# Reshaping a helical minibinder against a DUF2780 protein

The starting design is a 63-residue minibinder that rests two helices against a DUF2780 domain-containing protein from Verrucomicrobiota.

Target: MKTITRLLSTLALCALTIHTAQAFDLGKYTNKANEAISGGSTGSSQLLSLGTNLLKSFQGNEQATNAAKGLIKSFNAEHDLGVFNYYDQIKAAGLKPSQVQTWNDVKNPLSAIILERNFDFKESGLSDLVSKASGALQNNDSTSASNYLGQLKDAASLTSGQQLLLQKIQSNLFPVK

Starting binder: SPEADLLEQIAIIIEILEILGADDAVEEIKKDAAEYFEEQGNPDLASFFRRRLRRFRRRRRRR

Modelled complex:
Amino acid sequence: MKTITRLLSTLALCALTIHTAQAFDLGKYTNKANEAISGGSTGSSQLLSLGTNLLKSFQGNEQATNAAKGLIKSFNAEHDLGVFNYYDQIKAAGLKPSQVQTWNDVKNPLSAIILERNFDFKESGLSDLVSKASGALQNNDSTSASNYLGQLKDAASLTSGQQLLLQKIQSNLFPVK
Amino acid sequence: SPEADLLEQIAIIIEILEILGADDAVEEIKKDAAEYFEEQGNPDLASFFRRRLRRFRRRRRRR
Repeated sequence: MKTITRLLSTLALCALTIHTAQAFDLGKYTNKANEAISGGSTGSSQLLSLGTNLLKSFQGNEQATNAAKGLIKSFNAEHDLGVFNYYDQIKAAGLKPSQVQTWNDVKNPLSAIILERNFDFKESGLSDLVSKASGALQNNDSTSASNYLGQLKDAASLTSGQQLLLQKIQSNLFPVK
Repeated sequence: SPEADLLEQIAIIIEILEILGADDAVEEIKKDAAEYFEEQGNPDLASFFRRRLRRFRRRRRRR
């Protein structure tokens, strides 16, 4: 009785699924997304998490959603200066208060990823400053981040590209109203 | 509801993968989501994901 056997197998599978209702493996799908982003970038899983938070919060605001999509795409392509153009578009998108709060929660952790992948020093003192600045950005400690980034700017011989990236990170440190 | 939250998370992940041009990953997640919702007794959602899967394959068939 093949039909009865298939029905029993289907019922057994449904019962297993019911017993593990939260067992749908979202981690498998987030790993697939992370692999698509991880064309070699530090912080790929964090970009996925932060990008998901942006898209979820920005639903219903087409201008903000399009800017967040552009941000994710530029970030993945490692067009880091271009990412900050999308920071500007998000700020101009007429965010409602909950969306402003999400943007203020996400922007500095995103900037930390950019900092870490563009400021790699052999000197332990400079490397420690980058780690401290990154940690402050990740924690949304804008005052400490400003201090460490200022120390880094004063102590390091930065390329013009690094100087511009630092300026963009610094100009976006504090909460948007 | 847990089902609505799961659907939202799947949809956002698919959207990110589409933004990034990861077409094979989109196809695989849609297939797995369709299979999951079929097993949960929700054929409408399963068909929704399968319909989008067929549209994707038509674009890739001749490219």

The first helix lays nonpolar side chains along a surface that includes target F24, L26, L48, L55 and I72. The second touches target F24 and Y29 and forms salt bridges with target K28 and K32.

All structures here are computed, and so are the binding outcomes drawn from them. Each variant is compared with its parent, the best design so far, and every replacement is in the binder.

## E8R and E28A

Binder E8 lies against target K56, and binder E28 pairs with target K32. The variant's predicted affinity comes out about even with the parent's. Its placement is uncertain, so the tie says little about either charge. The parent stays.

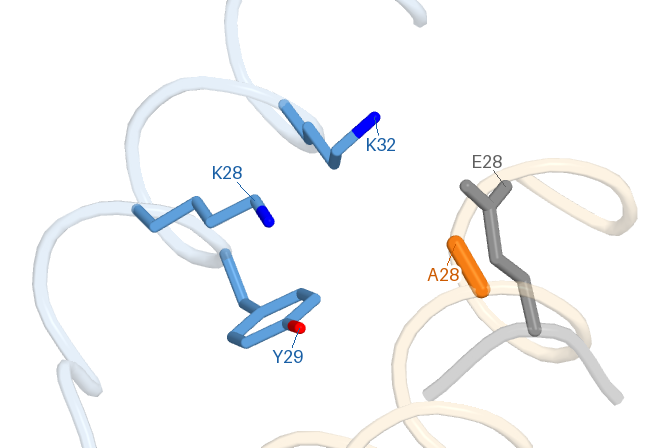
E28A near target K28, Y29 and K32, with the old side chain gray, the new one orange and target residues blue. Here and below, any dashes link polar atoms that lie close in one sampled model; some don't hold up in repeat predictions, and the text doesn't count them.

## I10W, I13Y and I16N

Binder I10 touches target F24, I13 grazes target Y29, T30 and A33, and I16 sits among target L48, T52, L55 and I72. This variant is predicted to engage the target less strongly and is dropped. No reliable pose emerges. A polar asparagine among nonpolar groups may be costly, but so may the bulky new rings.

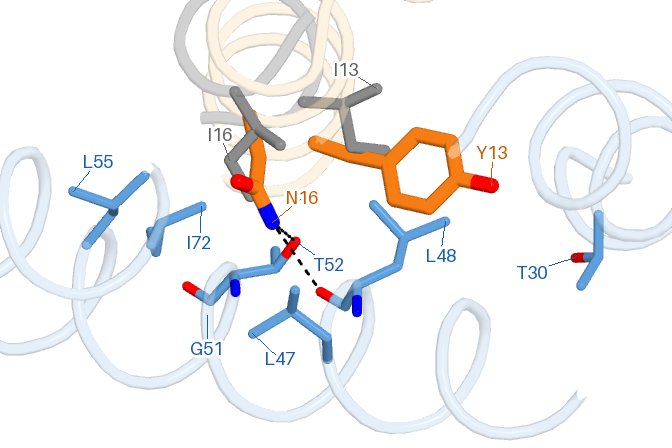
I16N and I13Y with target T30, L48, T52, L55 and I72.

## I16F and I29K

Binder I16 occupies that same nonpolar patch, while binder I29 leans on target Y29. Binding is likely tighter in the model, and the variant becomes the parent.

F16 keeps the isoleucine's contacts and adds target I37, L47 and G51. Binder K29 makes a backbone hydrogen bond with target Y29 and reaches target A33. The pose shifts, breaking the salt bridges to target K28 and K32. Fuller packing by the ring plausibly outweighs that loss, though neither replacement is tested alone.

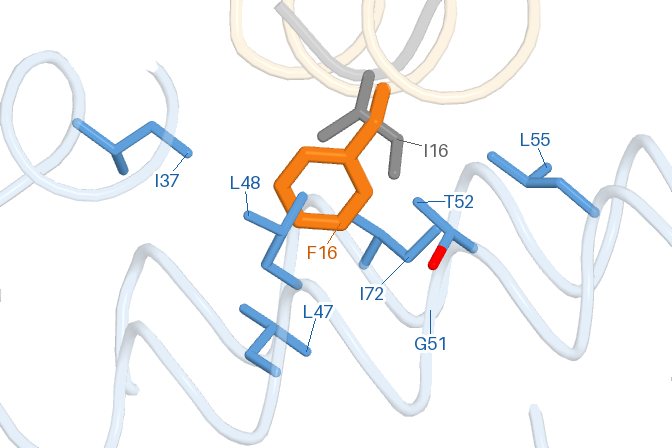
I16F among target I37, L47, L48, G51, T52, L55 and I72.

## I12L and L17V

Binder I12 meets target T52, L55 and K56, and L17 meets target I37. Predicted affinity falls far behind the parent's, so both replacements are discarded. Without a dependable pose the cause is unclear, but preserving nonpolar character is evidently not enough.

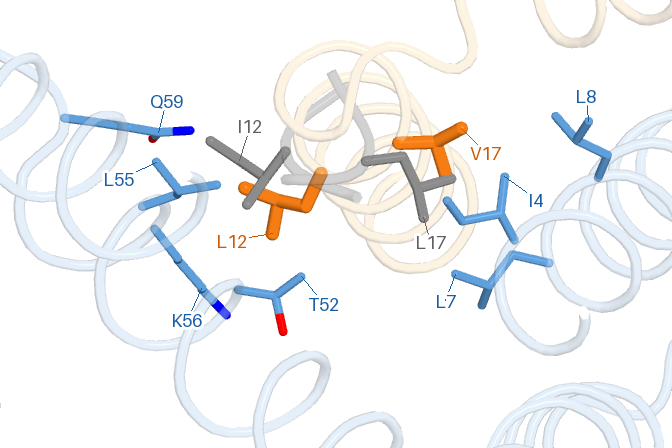
I12L and L17V with target residues including T52, L55, K56 and Q59.

## I19D

Binder I19 nestles against target L55, K69, I72 and K73. The variant is expected to engage the target far less strongly and is set aside. It has no trustworthy pose. Despite the nearby lysines, a carboxylate probably pays heavily for shedding water beside target L55 and I72.

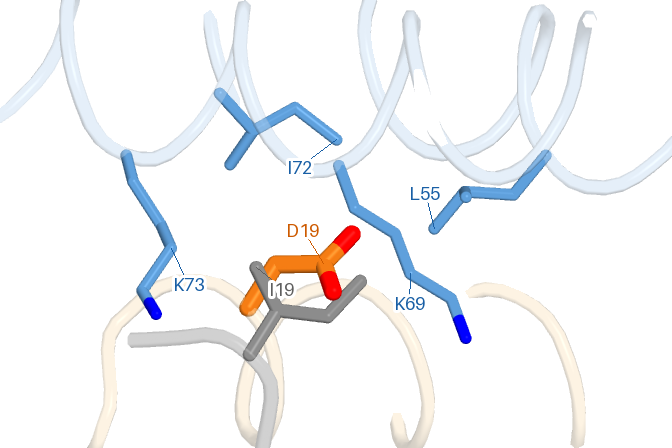
I19D laid onto the parent's pose beside target L55, K69, I72 and K73.

## E8V and I12T

Binder E8 and I12 both contact target K56, and I12 also touches target T52 and L55. Modelled binding is tighter, making this the new parent.

V8 and T12 retain those contacts, and binder Q9 gains a hydrogen bond to target K56. Threonine keeps isoleucine's branching in a smaller, more polar form, which may suit this partly polar site, although V8 could equally contribute.

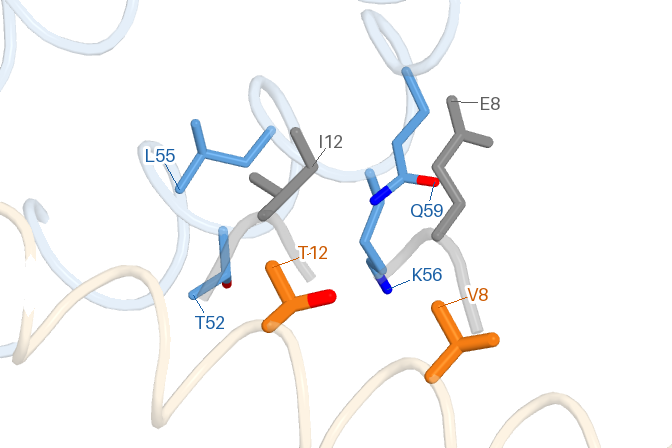
I12T and E8V beside target T52, L55, K56 and Q59.

## I13F

Binder I13 rests on target Y29 and T30. The variant's computed affinity comes out far behind, and isoleucine stays. The prediction settles on no clear pose, so one can only suspect that this parent accommodates the ring poorly.

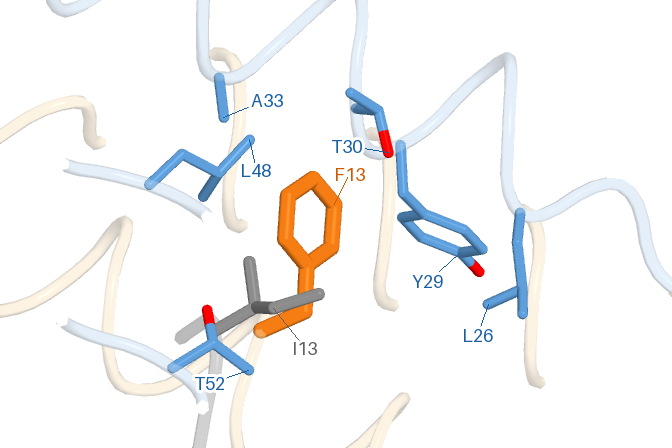
I13F near target L26, Y29, T30 and A33.

## Q9E and K29I

Binder Q9 touches target L26 and hydrogen-bonds to target K56, while K29 contacts target Y29 and A33. The variant is predicted to bind less strongly, and the parent stands.

E9 forms a salt bridge with target K56, and the bridges to target K28 and K32 return as the pose shifts. However, I29 touches only target Y29, and binder I10, L17 and L20 lose contacts with target Y29, I37 and I72, respectively. The new charge pairs apparently fail to repay the lost packing.

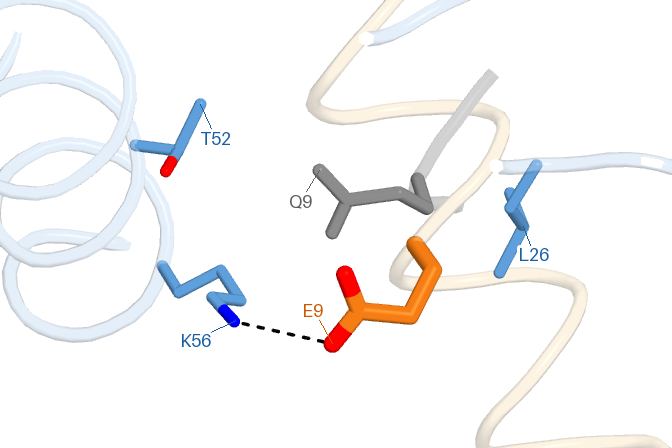
Q9E with target L26, T52 and K56.

## E15L, I19A and K29I

Binder E15 only brushes target Q59 and K69. I19 lies against target L55, K69, I72 and K73, and K29 against target Y29 and A33. Binding is likely tighter in the prediction, and all three replacements carry forward.

L15 settles against target L55, T65 and K69, A19 keeps target K69 and I72, and I29 keeps target Y29. In the shifted pose, binder T12 hydrogen-bonds to target Q59, F16 reaches target A33, and E18 pairs with target K69. Leucine may take over the cover of target L55 while alanine allows reseating, but their shares cannot be separated.

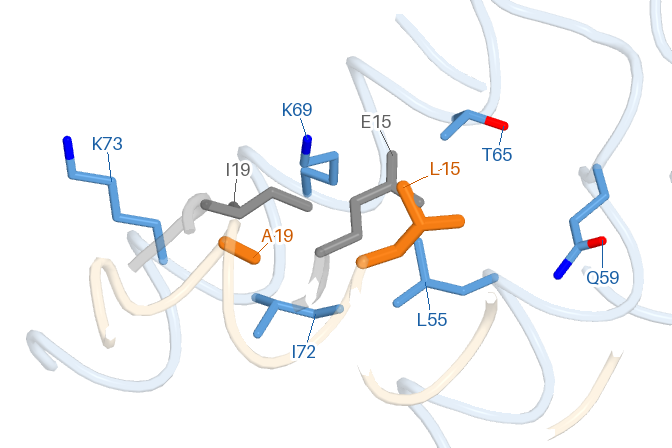
I19A and E15L with target L55, T65, K69, I72 and K73.

## L17F

Binder L17 now sits on target A33. Predicted affinity trails the parent's, so leucine remains. F17 adds target Y29 and K32, but binder D32 loses its contact with target Y29. The ring may displace useful packing in this parent.

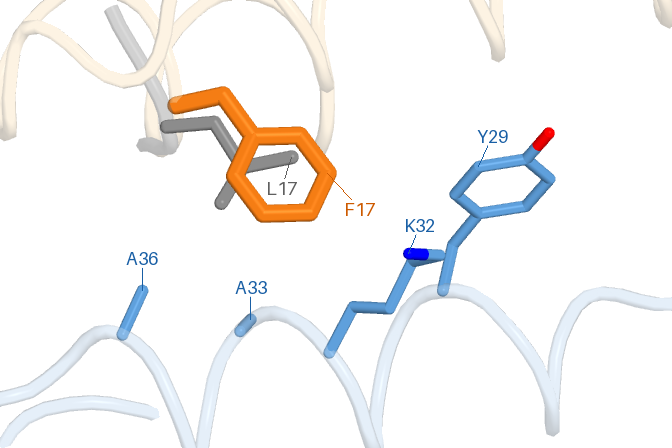
L17F beside target Y29, K32, A33 and A36.

## Q9E and A11T

Binder Q9 now touches only target L26, and A11 scarcely reaches target Q59. This variant is expected to engage the target more strongly and becomes the parent.

E9 keeps target L26 and forms a salt bridge with target K56, while T11 rests against target Q59. Unlike the earlier Q9E variant, this one gains the bridge without losing contacts elsewhere, which may explain the difference.

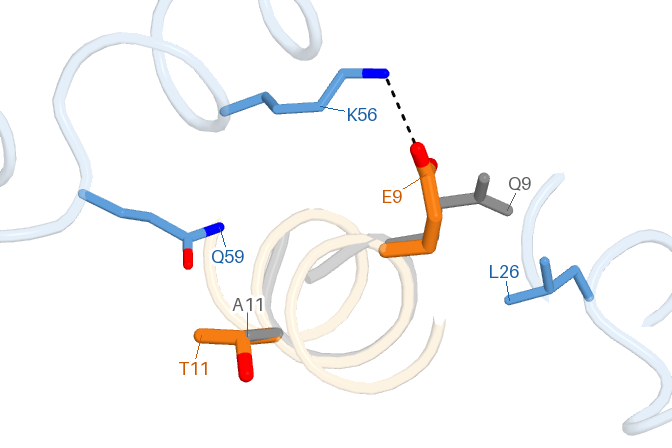
Q9E and A11T with target L26, K56 and Q59.

## I13F on the current parent

Binder I13 still contacts target Y29 and T30. Modelled binding is on par with the parent's, and isoleucine is retained. F13 adds target L26, while binder E28 trades contact with target Y29 for target K28. Tolerance of the ring seems to depend on the surrounding sequence.

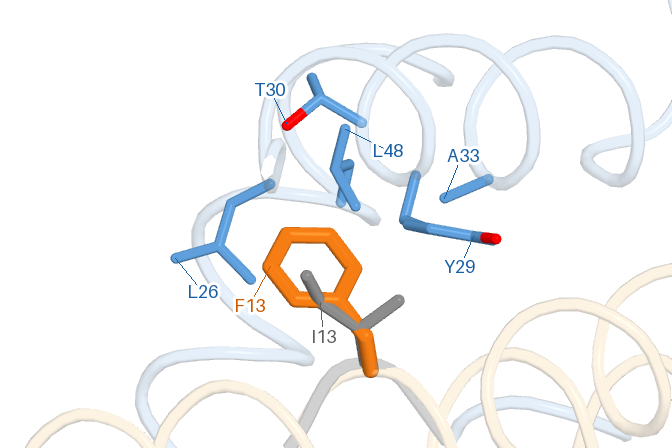
I13F with target L26, Y29, T30, A33 and L48.

## V8Y and A25M

Binder V8 touches target K56 and makes a backbone hydrogen bond with target Q59, and A25 touches target K32. Computed affinity comes out behind, so neither replacement is kept.

Y8 keeps the hydrogen bond and leans on target Q59 but leaves target K56, while M25 adds target A36. Uncovering that lysine may be the cost, though methionine could also be responsible.

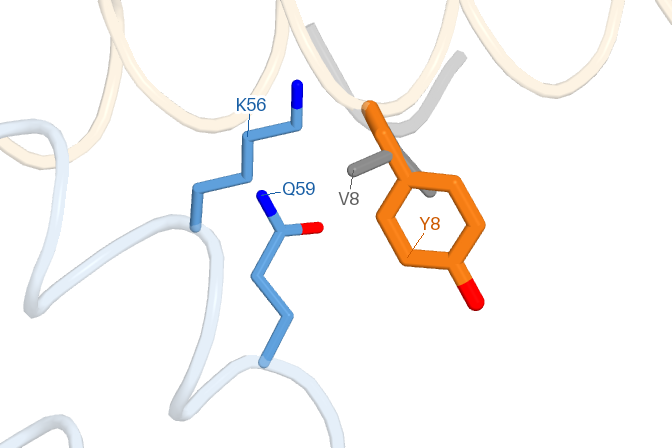
V8Y beside target K56 and Q59.

## I13F and L17F

Binder I13 lies on target Y29 and T30, and L17 on target A33. The variant is predicted to bind about as strongly as the parent, which stays.

F13 adds target L26 and A33, and F17 adds target Y29 and K32, but binder F16 loses target L47. Gains around the rings may be offset at the nonpolar patch.

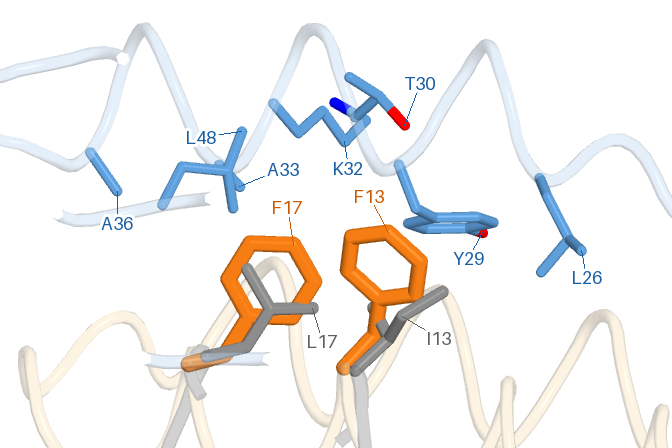
I13F and L17F with target L26, Y29, T30, K32 and A33.

## K30L

Binder K30, in the second helix, has no persistent contact with the target. Predicted binding is tighter, and the variant becomes the parent. L30 makes no lasting contact either, so the interface offers no explanation. Leucine might stabilize the binder's own fold.

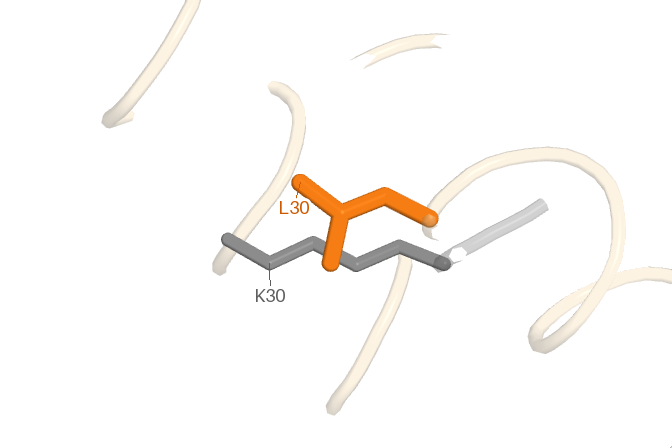
K30L, with no target residue close enough to be drawn.

## I10M, A22S and A25L

Binder I10 touches target F24, the loop residue A22 grazes target A36, and A25 touches target K32. Predicted affinity comes out about even, and the parent is kept.

Each new side chain keeps the same partner. Binder L20 loses target I72, binder A33 loses target F24, and the salt bridge from binder E28 to target K32 disappears, all with little net effect.

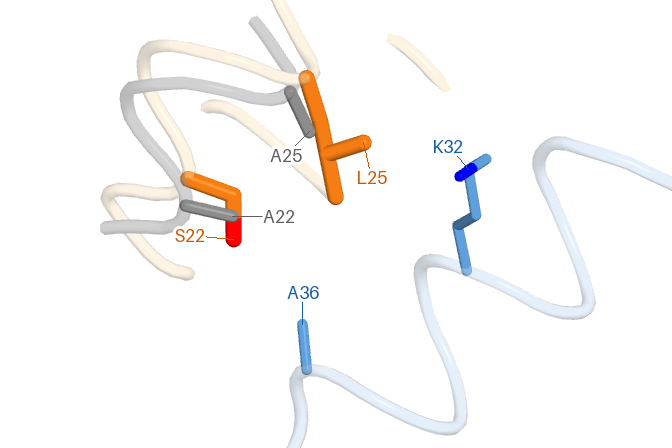
A25L and A22S near target K32 and A36.

## What the target asks of a binder

The best design is the K30L variant, which has a confidently modelled interface and is predicted to bind far better than the start. It carries E8V, Q9E, A11T, I12T, E15L, I16F, I19A and K30L, with position 29 back at isoleucine.

Final binder: SPEADLLVEITTIILFLEALGADDAVEEILKDAAEYFEEQGNPDLASFFRRRLRRFRRRRRRR

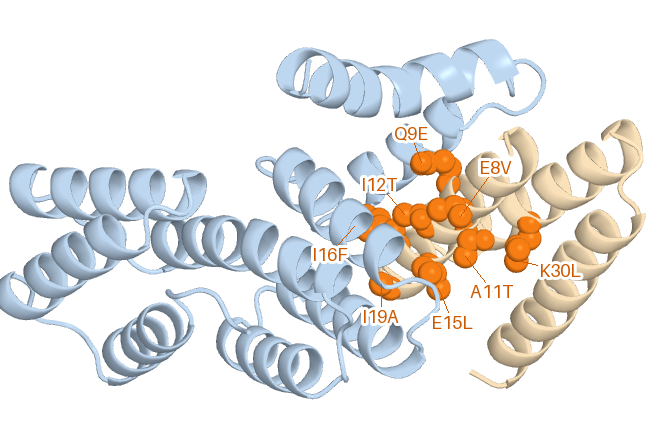
The final complex, with the target pale blue, the binder pale orange and side chains that differ from the start as orange spheres.

The predictions favor a nonpolar center on the binder's first helix: phenylalanine at 16 against the target patch around L47, L48, L55 and I72, flanked by leucines at 15, 17 and 20 and alanine at 19. Near target K56 and Q59, they favor compact valine at binder position 8, threonines at 11 and 12, and glutamate at 9. Most of these arrived in combinations, so their individual worth is uncertain.

Binder L6, I10, I13, I29 and Y36 cover the target surface formed by F24, L26 and Y29, while binder E18, E28 and D32 pair with target lysines. Away from the interface, leucine is preferred to lysine at binder position 30.

The predictions argue against aspartate at binder position 19, the I12L and L17V pair, and salt bridges gained at the expense of packing. Phenylalanine at 13 or 17 adds contacts in some parents, yet at best leaves predicted binding unchanged.